Client: The target is a Halomonas methyltransferase small N-terminal domain-containing protein.

Target sequence: MSAQDPACQLLARQRDDYTALWVVGPPLDSWLVDQSAGVVSGDFEALNEWSAKNKQARTPFDLAEGELMGKEIVLFWPKAHQLGIWWLKWLCEQLPSGTPFEVVGEHQGGIKRVPKMLEELGMPCDKRDNARRCSLFATHTIAPESASESAWQNFEALGLTLVSHPGVFGHGKVDEGTLLMLESIESSLPKKAA

Starting minibinder: GRVTIPILLGVDLKKSLEEILEDARKEVEKRFDKEISKLESEEQKEVLEDAKKRAILVARALNLQRKLNGYNSFNPIKVIVDLPN

Backbone model:
């Protein structure tokens, strides 16, 4: 079985042994699922695919404390740039300062911005490979200067103050038509007994 | 004081409408009940209980919107609540 995604093909060139690999925000690639021990993702299709192969699958909010310790960590850079910044800050929050990890992605997906982003965060950047119109960078976590929360976007709904996660399509608004539809659905449901 | 409550929303498109609405309610209840259990003040608990009811409606609306638009990914939000001292 061979890697099909270009960023996964770049990873396949790097190492013979991935017995402790956890991937963050990866594409769907059968080779990657096979080679990794776990995934952190917001994509339910990815979470389902890793789970179906008896691999560990987590959202960034249901990760157990210390679960990433001792793992080989690769972040796949997302097209939504603010989501990428959030992942970098989030990794710094999840891991002790100085924990190594790598960032991989396609040039078309914005990976070329990663060296500047790391520099702005005060994180080192070492280019490990550049091929197949992809780049692979190595870095390490630091003590975060600002929380990953700073990348969230404000909105209001039903008198609540809320923030939504960066890179979420259609976020930050509750449509009035949807609220009317819910009122109809709820009025037709039997009440739960106390 | 200020409490920030993360709500891990999202829609697995394989689930039915009823399931995604129930998932939204359960997630909000889990997250709010955890924070409410930390409080000693009955006034503060009442503020969070009221916010919880409204957050359930928001979360169900957001999940419904994602189902209708065909988005197969998580949609995390946080609710920010100012508690009386």
């Amino acid at each position: 079985m061979s890697a099909q995604d270009p960023a996964c093909q770049l990873l396949a060139r790097q190492r013979d042994d991935y017995t402790a690999l956890w991937v963050v925000g990866p594409p769907l690639d059968s080779w990657l699922v096979d080679q990794s021990a776990g995934v952190v993702s917001g994509d339910f299709e990815a979470l389902n695919e890793w789970s179906a192969k008896n691999k560990q699958a987590r959202t960034p909010f249901d990760l157990a404390e210390g679960e990433l310790m001792g793992k080989e960590i690769v972040l796949f850079w997302p097209k939504a740039h603010q989501l990428g910044i959030w992942w970098l800050k989030w990794l710094c929050e999840q891991l002790p300062s100085g924990t190594p990890f790598e960032v991989v992605g396609e040039h078309q997906g914005g990976i070329k911005r990663v060296p500047k982003m790391l520099e702005e965060l005060g994180m080192p950047c070492d280019k490990r490979d550049n091929a197949r119109r992809c780049s692979l960078f190595a870095t390490h976590t630091i003590a975060p200067e600002s929380a990953s929360e700073s990348a969230w976007q404000n909105f209001e709904a039903l008198g609540l103050t809320l923030v939504s996660h960066p890179g979420v399509f259609g976020h930050g608004k509750v449509d009035e038509g949807t609220l009317l539809m819910l009122e109809s659905i709820e009025s037709s449901l039997p009440k739960k007994a106390a | 004081g200020r409490v920030t409550i993360p709500i891990l929303l999202g829609v697995d498109l394989k689930k039915s409408l009823e399931e995604i609405l129930e998932d939204a309610r359960k997630e909000v209840e889990k997250r709010f009940d955890k924070e409410i259990s930390k409080l000693e003040s009955e006034e503060q608990k009442e503020v969070l209980e009221d916010a919880k009811k409204r957050a359930i409606l928001v979360a169900r609306a957001l999940n419904l919107q994602r189902k209708l638009n065909g988005y197969n990914s998580f949609n995390p939000i946080k609710v920010i609540v100012d508690l009386p001292n």

How does the binder sit?

Consultant: Its second helix lies against target Leu158, Val174 and the helix bearing Thr178 and Leu182. The following loop crosses target Phe44 and Phe169, and a strand pairs with target Thr161 and Val163. All structures and binding effects here are computed, not measured.

Client: What does glutamine in place of Asp12 and Phe74, with arginine in place of Ile77, do to affinity?

Consultant: It sharply reduces predicted affinity, so we keep the starting design. Asp12 and Phe74 originally touch target Phe44, and Ile77 meets target Phe155. Burying polar replacements may be costly, but this variant has no reliably modelled position to inspect.

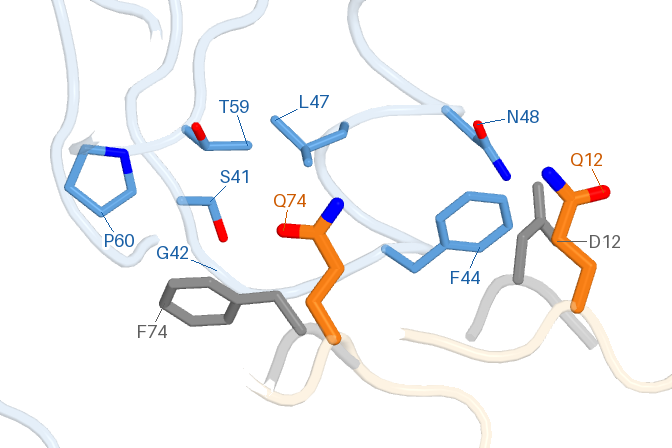
Glutamines at 12 and 74 near target Phe44, with old side chains gray, new ones orange and target residues blue. The close-ups each come from a single predicted structure, whose polar contacts are dashed; the discussion ignores those that don't recur across predictions.

Client: Do alanine in place of Arg66, glycine in place of Ser73 and glutamine in place of Asn75 leave binding intact?

Consultant: Yes, predicted binding improves greatly, making this the working design. Position 66 surrenders its hydrogen bond to target Phe169's backbone, but loop residue Gln75 makes one, perhaps through its longer reach, while still touching target Val168. Position 73 stays peripheral. No mutation earns sole credit.

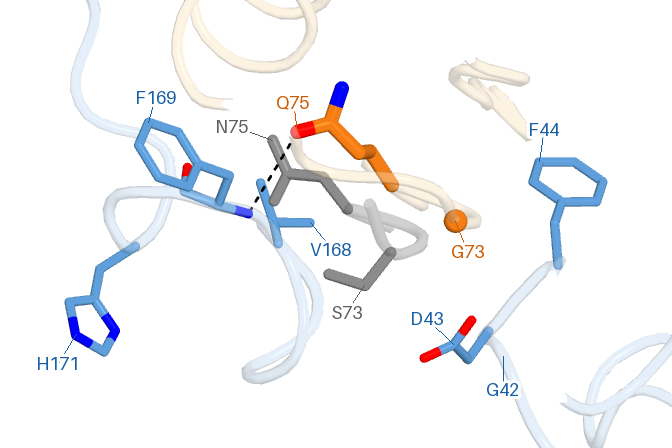
Gln75 and Gly73 near target Phe44, Val168 and Phe169.

Client: What's the effect of arginine in place of Leu8 and Lys45, alanine in place of Gly10 and proline in place of Phe74?

Consultant: Positive in the predictions, so all four join the working design. Pro74, lacking an amide hydrogen, loses the backbone bond to target Gly42 but adds contact with target Phe61, which position 8 releases. Ala10 settles against target Phe44. Position 45 stays outside the interface.

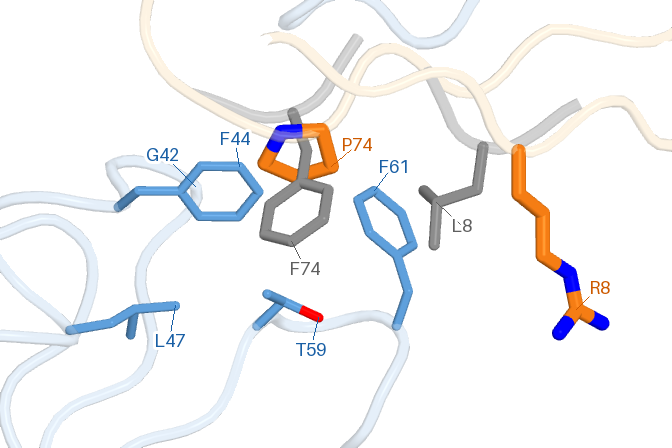
Pro74 and Arg8 with target Phe44 and Phe61.

Client: Rate isoleucine in place of Arg60 and Pro76, with asparagine in place of Tyr71.

Consultant: Very harmful to predicted binding. Uncharged Ile60 forfeits the helix's salt bridge to target Glu186. In the loop, Ile76 stops packing against target His165, though their backbone bond survives, and Asn71 still touches target Phe169.

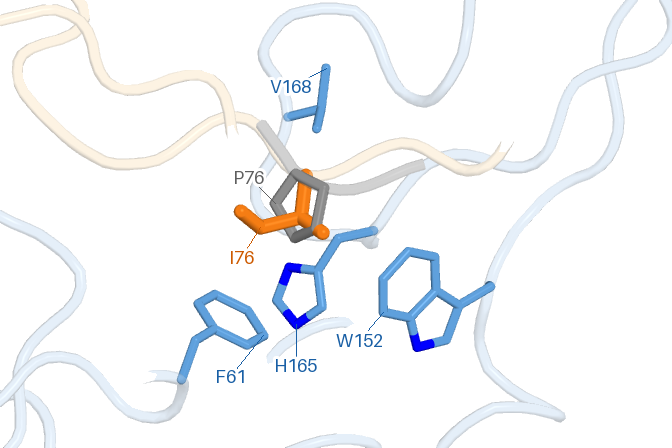
Ile76 near target Phe61, Trp152 and His165.

Client: Would alanine in place of Val58, phenylalanine in place of Pro74 and tryptophan in place of Gln75 be an upgrade?

Consultant: No, a predicted downgrade. The smaller helix residue Ala58 loses its packing against target Ala157 and Leu158. Phe74 regains the bond to target Gly42 but leaves target Phe61, and Trp75 touches target Phe169 without the hydrogen bond.

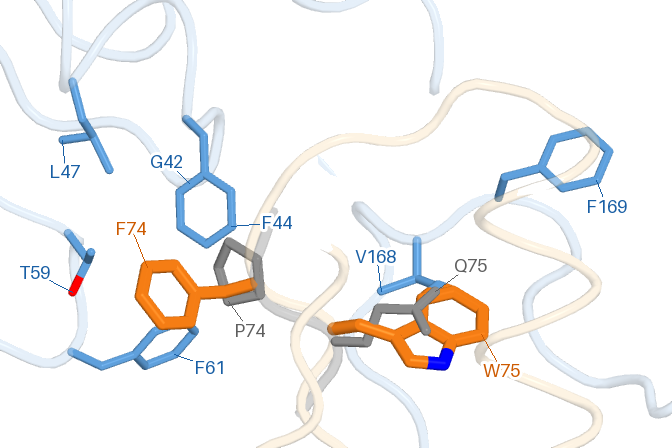
Phe74 and Trp75 near target Phe61 and Phe169.

Client: Tyrosine in place of Arg54, valine in place of Ala61, phenylalanine in place of Leu62, glutamate in place of Gln75: gain, loss or wash?

Consultant: A large predicted loss. Tyr54 drops arginine's hydrogen bonds to the backbone of target Leu158 and Gly159, and Glu75 cannot donate one to target Phe169. Val61 adds contacts, but Phe62 leaves target Gly172 and Val174, suggesting crowding along the helix.

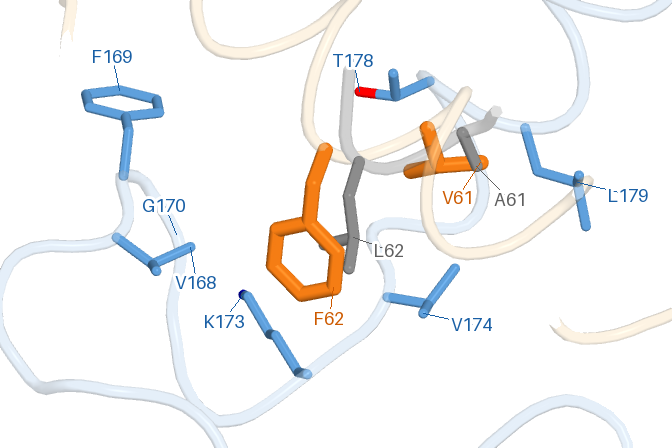
Val61 and Phe62 near target Val174 and Thr178.

Client: What do phenylalanine in place of Leu21 and Pro74, and glutamate in place of Gln65, do to affinity?

Consultant: They reduce predicted affinity. Glu65 loses hydrogen bonds to target Lys173 and Thr178 and brings negative charge beside target Asp175, a likely repulsion. Position 21 keeps touching target Leu182, while Phe74 again misses target Phe61.

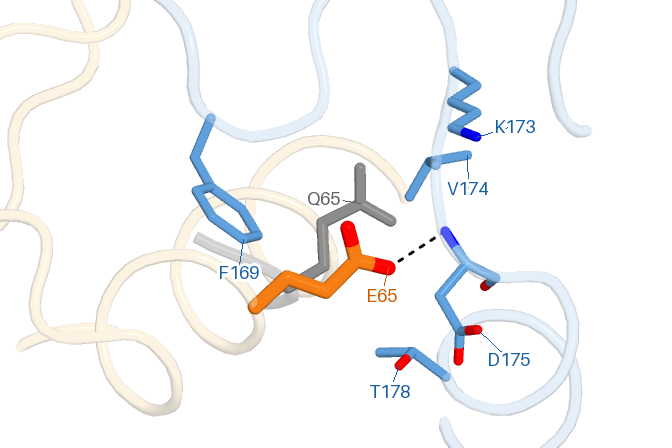
Glu65 near target Lys173, Asp175 and Thr178.

Client: Does binding survive glycine in place of Ala10, serine in place of Arg60 and leucine in place of Ile77?

Consultant: Predicted binding suffers badly. Gly10 lets go of target Phe44, and short Ser60 loses the bridge to target Glu186 and only grazes target Leu182. Leu77 adds strand contacts with target Phe155 and Leu162, apparently without compensating.

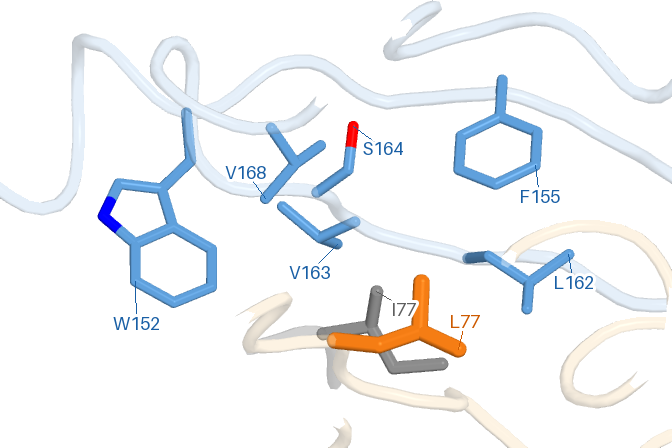
Leu77 near target Phe155, Leu162 and Ser164.

Client: And the effect of threonine in place of Ala61, aspartate in place of Asn69 and phenylalanine in place of Gly73?

Consultant: Strongly negative, as modelled. Thr61 adds contacts with target Val174 and Thr178, and Asp69 still touches target Phe169. Phe73 reaches target Leu83, but neighboring Asn72 loses its backbone bond to target Phe44, so bulk may displace the loop.

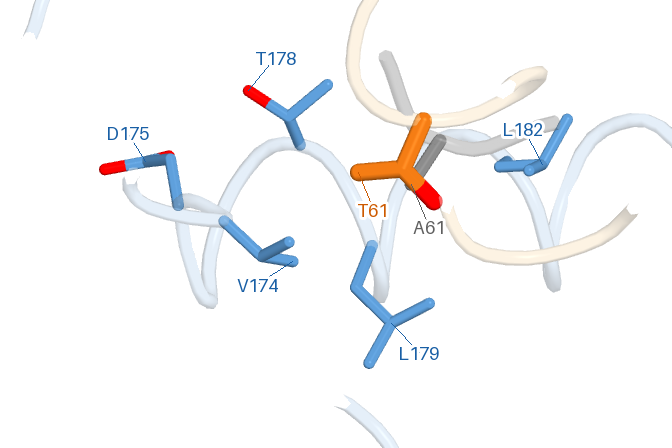
Thr61 near target Val174, Thr178 and Leu179.

Client: Rate lysine in place of Asn72, serine in place of Gly73 and Ile80, and histidine in place of Lys78.

Consultant: Very harmful, the predictions say. Lys72 gains a salt bridge to target Glu45 but loses the backbone bond to target Phe44; Ser73 stays peripheral. The strand remains paired, yet His78 loses the bridge to target Glu149, and Ser80 sheds packing against target Thr161 and Val163.

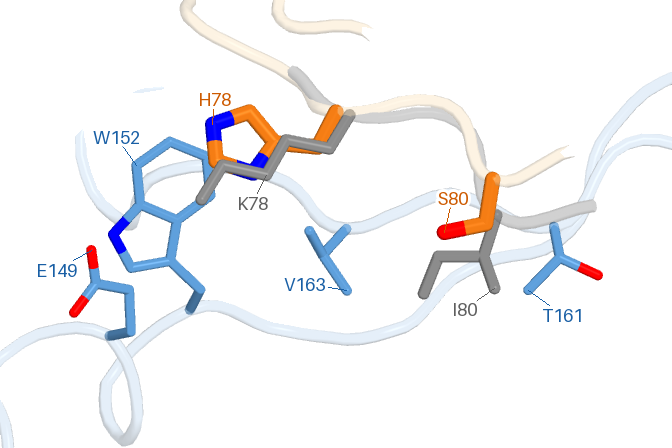
His78 and Ser80 near target Glu149, Thr161 and Val163.

Client: Suppose we put arginine in place of Lys14 and Lys78, lysine in place of Arg60 and phenylalanine in place of Pro74. An upgrade?

Consultant: No, a predicted downgrade. Both salt bridges, to target Glu149 and Glu186, survive, and position 14 still just brushes target Asn48. Phe74 misses target Phe61 and binder Gln65 loses packing against target Phe169, so retaining charge seems insufficient.

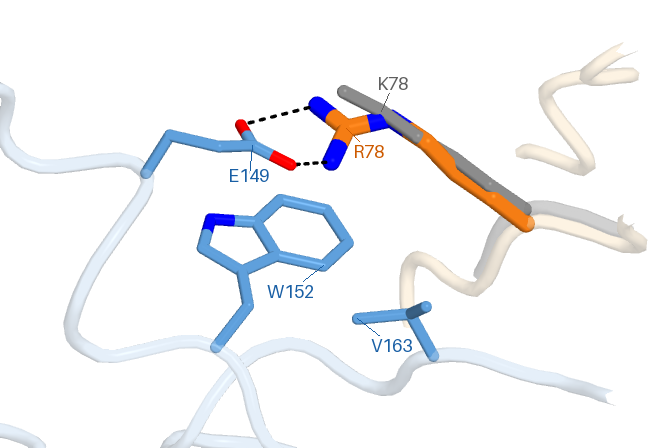
Arg78 near target Glu149 and Trp152.

Client: Quick check on methionine in place of Arg60, aspartate in place of Gly73, alanine in place of Pro74 and lysine in place of Gln75: gain, loss or wash?

Consultant: A heavy predicted loss. Met60 cannot bridge to target Glu186, and Asp73 sits near like-charged target Asp43. Ala74 bonds to target Gly42 but lacks proline's packing, while Lys75 loses the hydrogen bond to target Phe169.

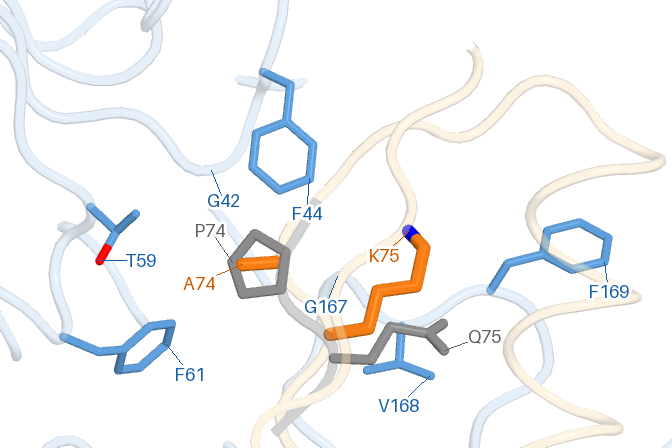
Ala74 and Lys75 near target Gly42 and Val168.

Client: What happens to affinity with alanine in place of Lys34, lysine in place of Arg60, phenylalanine in place of Pro74 and arginine in place of Lys78?

Consultant: Predicted affinity falls. Position 34 lies outside the interface, and the other mutations repeat their earlier pattern: salt bridges kept, target Phe61 contact lost at 74. That implicates the shared trio without singling out a member.

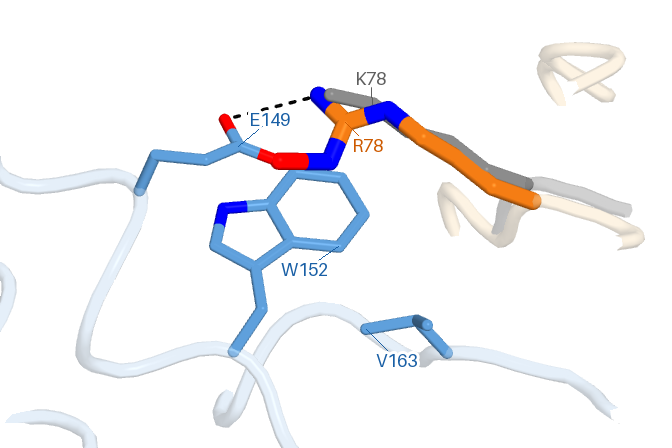
Arg78 with target Glu149, Trp152 and Val163.

Client: Do alanine in place of Ser37, glycine in place of Asn72 and leucine in place of Gln75 leave binding intact?

Consultant: No, predicted binding is severely impaired. Position 37 makes no lasting contact. Gly72 keeps the backbone bond to target Phe44 but has no side chain to pack there, and nonpolar Leu75 cannot hydrogen-bond to target Phe169.

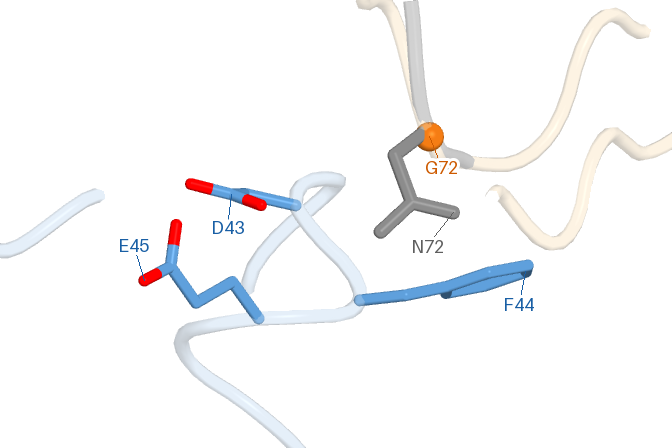
Gly72 near target Asp43, Phe44 and Glu45.

Client: What's the effect of leucine in place of Lys14, asparagine in place of Gln65, aspartate in place of Leu68 and histidine in place of Lys78?

Consultant: Strongly negative for predicted binding. Asn65, probably too short, loses the hydrogen bonds to target Lys173, Asp175 and Thr178. Charged Asp68 abandons hydrophobic target Met181, and His78 forfeits the bridge to target Glu149. Position 14 had little contact to lose.

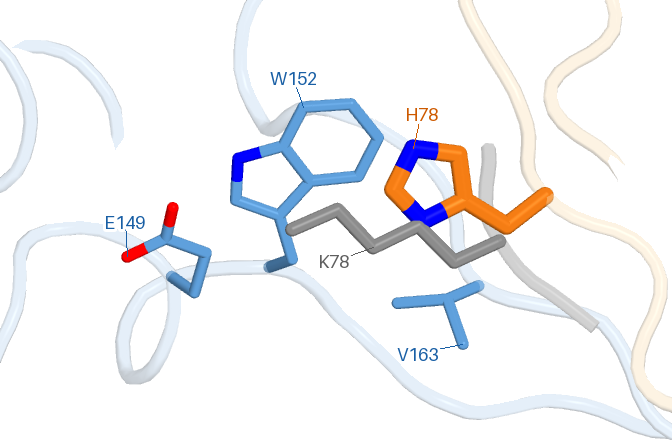
His78 near target Glu149 and Trp152.

Client: Rate lysine in place of Arg45, arginine in place of Ala66, phenylalanine in place of Pro74 and tryptophan in place of Gln75.

Consultant: Very harmful, by prediction. Trp75 loses the hydrogen bond to target Phe169, and Arg66 fails to recover its original one. Phe74 neither touches target Phe61 nor bonds to target Gly42. Position 45 remains uninvolved.

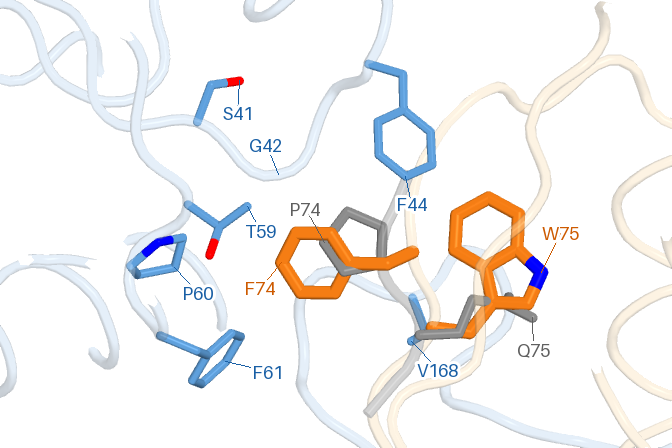
Phe74 and Trp75 near target Gly42, Phe61 and Val168.

Client: Which design comes out best?

Consultant: The working design, predicted with a confident interface to bind far better than the start. It carries Arg8, Ala10, Arg45, Ala66, Gly73, Pro74 and Gln75.

Final sequence: GRVTIPIRLAVDLKKSLEEILEDARKEVEKRFDKEISKLESEEQREVLEDAKKRAILVARALNLQAKLNGYNGPQPIKVIVDLPN

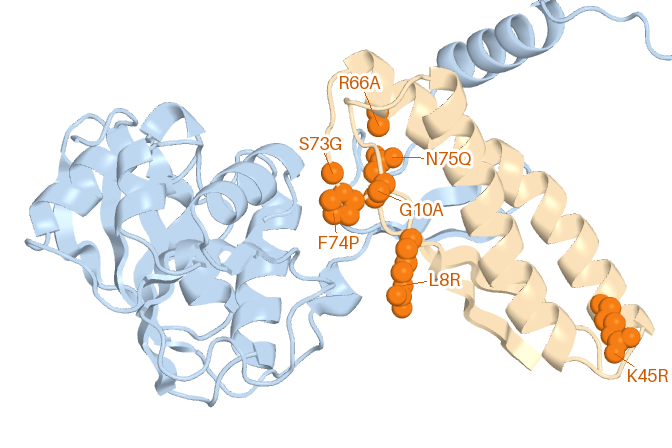
The final complex, with target pale blue, binder pale orange and changed side chains as orange spheres.

Client: So what does this target want?

Consultant: Mutations come in groups, so individual preferences are inferences. On the binder's helix, the predictions favor hydrophobic packing from Val58, Leu62, Leu64 and Leu68, a small residue at 61, and hydrogen bonds from Arg54 and Gln65 to the target's backbone. They favor positive charges at 60 and 78, facing target Glu186 and Glu149.

In the loop, they favor Asn72 against target Phe44, glycine at 73, prolines at 74 and 76 against target Phe61, and Gln75 bonding to target Phe169. The strand should stay paired, with hydrophobic residues at 77, 79 and 80. They disfavor acids near target Asp43 and Asp175, extra bulk at 61, 62 or 73, and trading these hydrogen bonds or salt bridges for packing alone.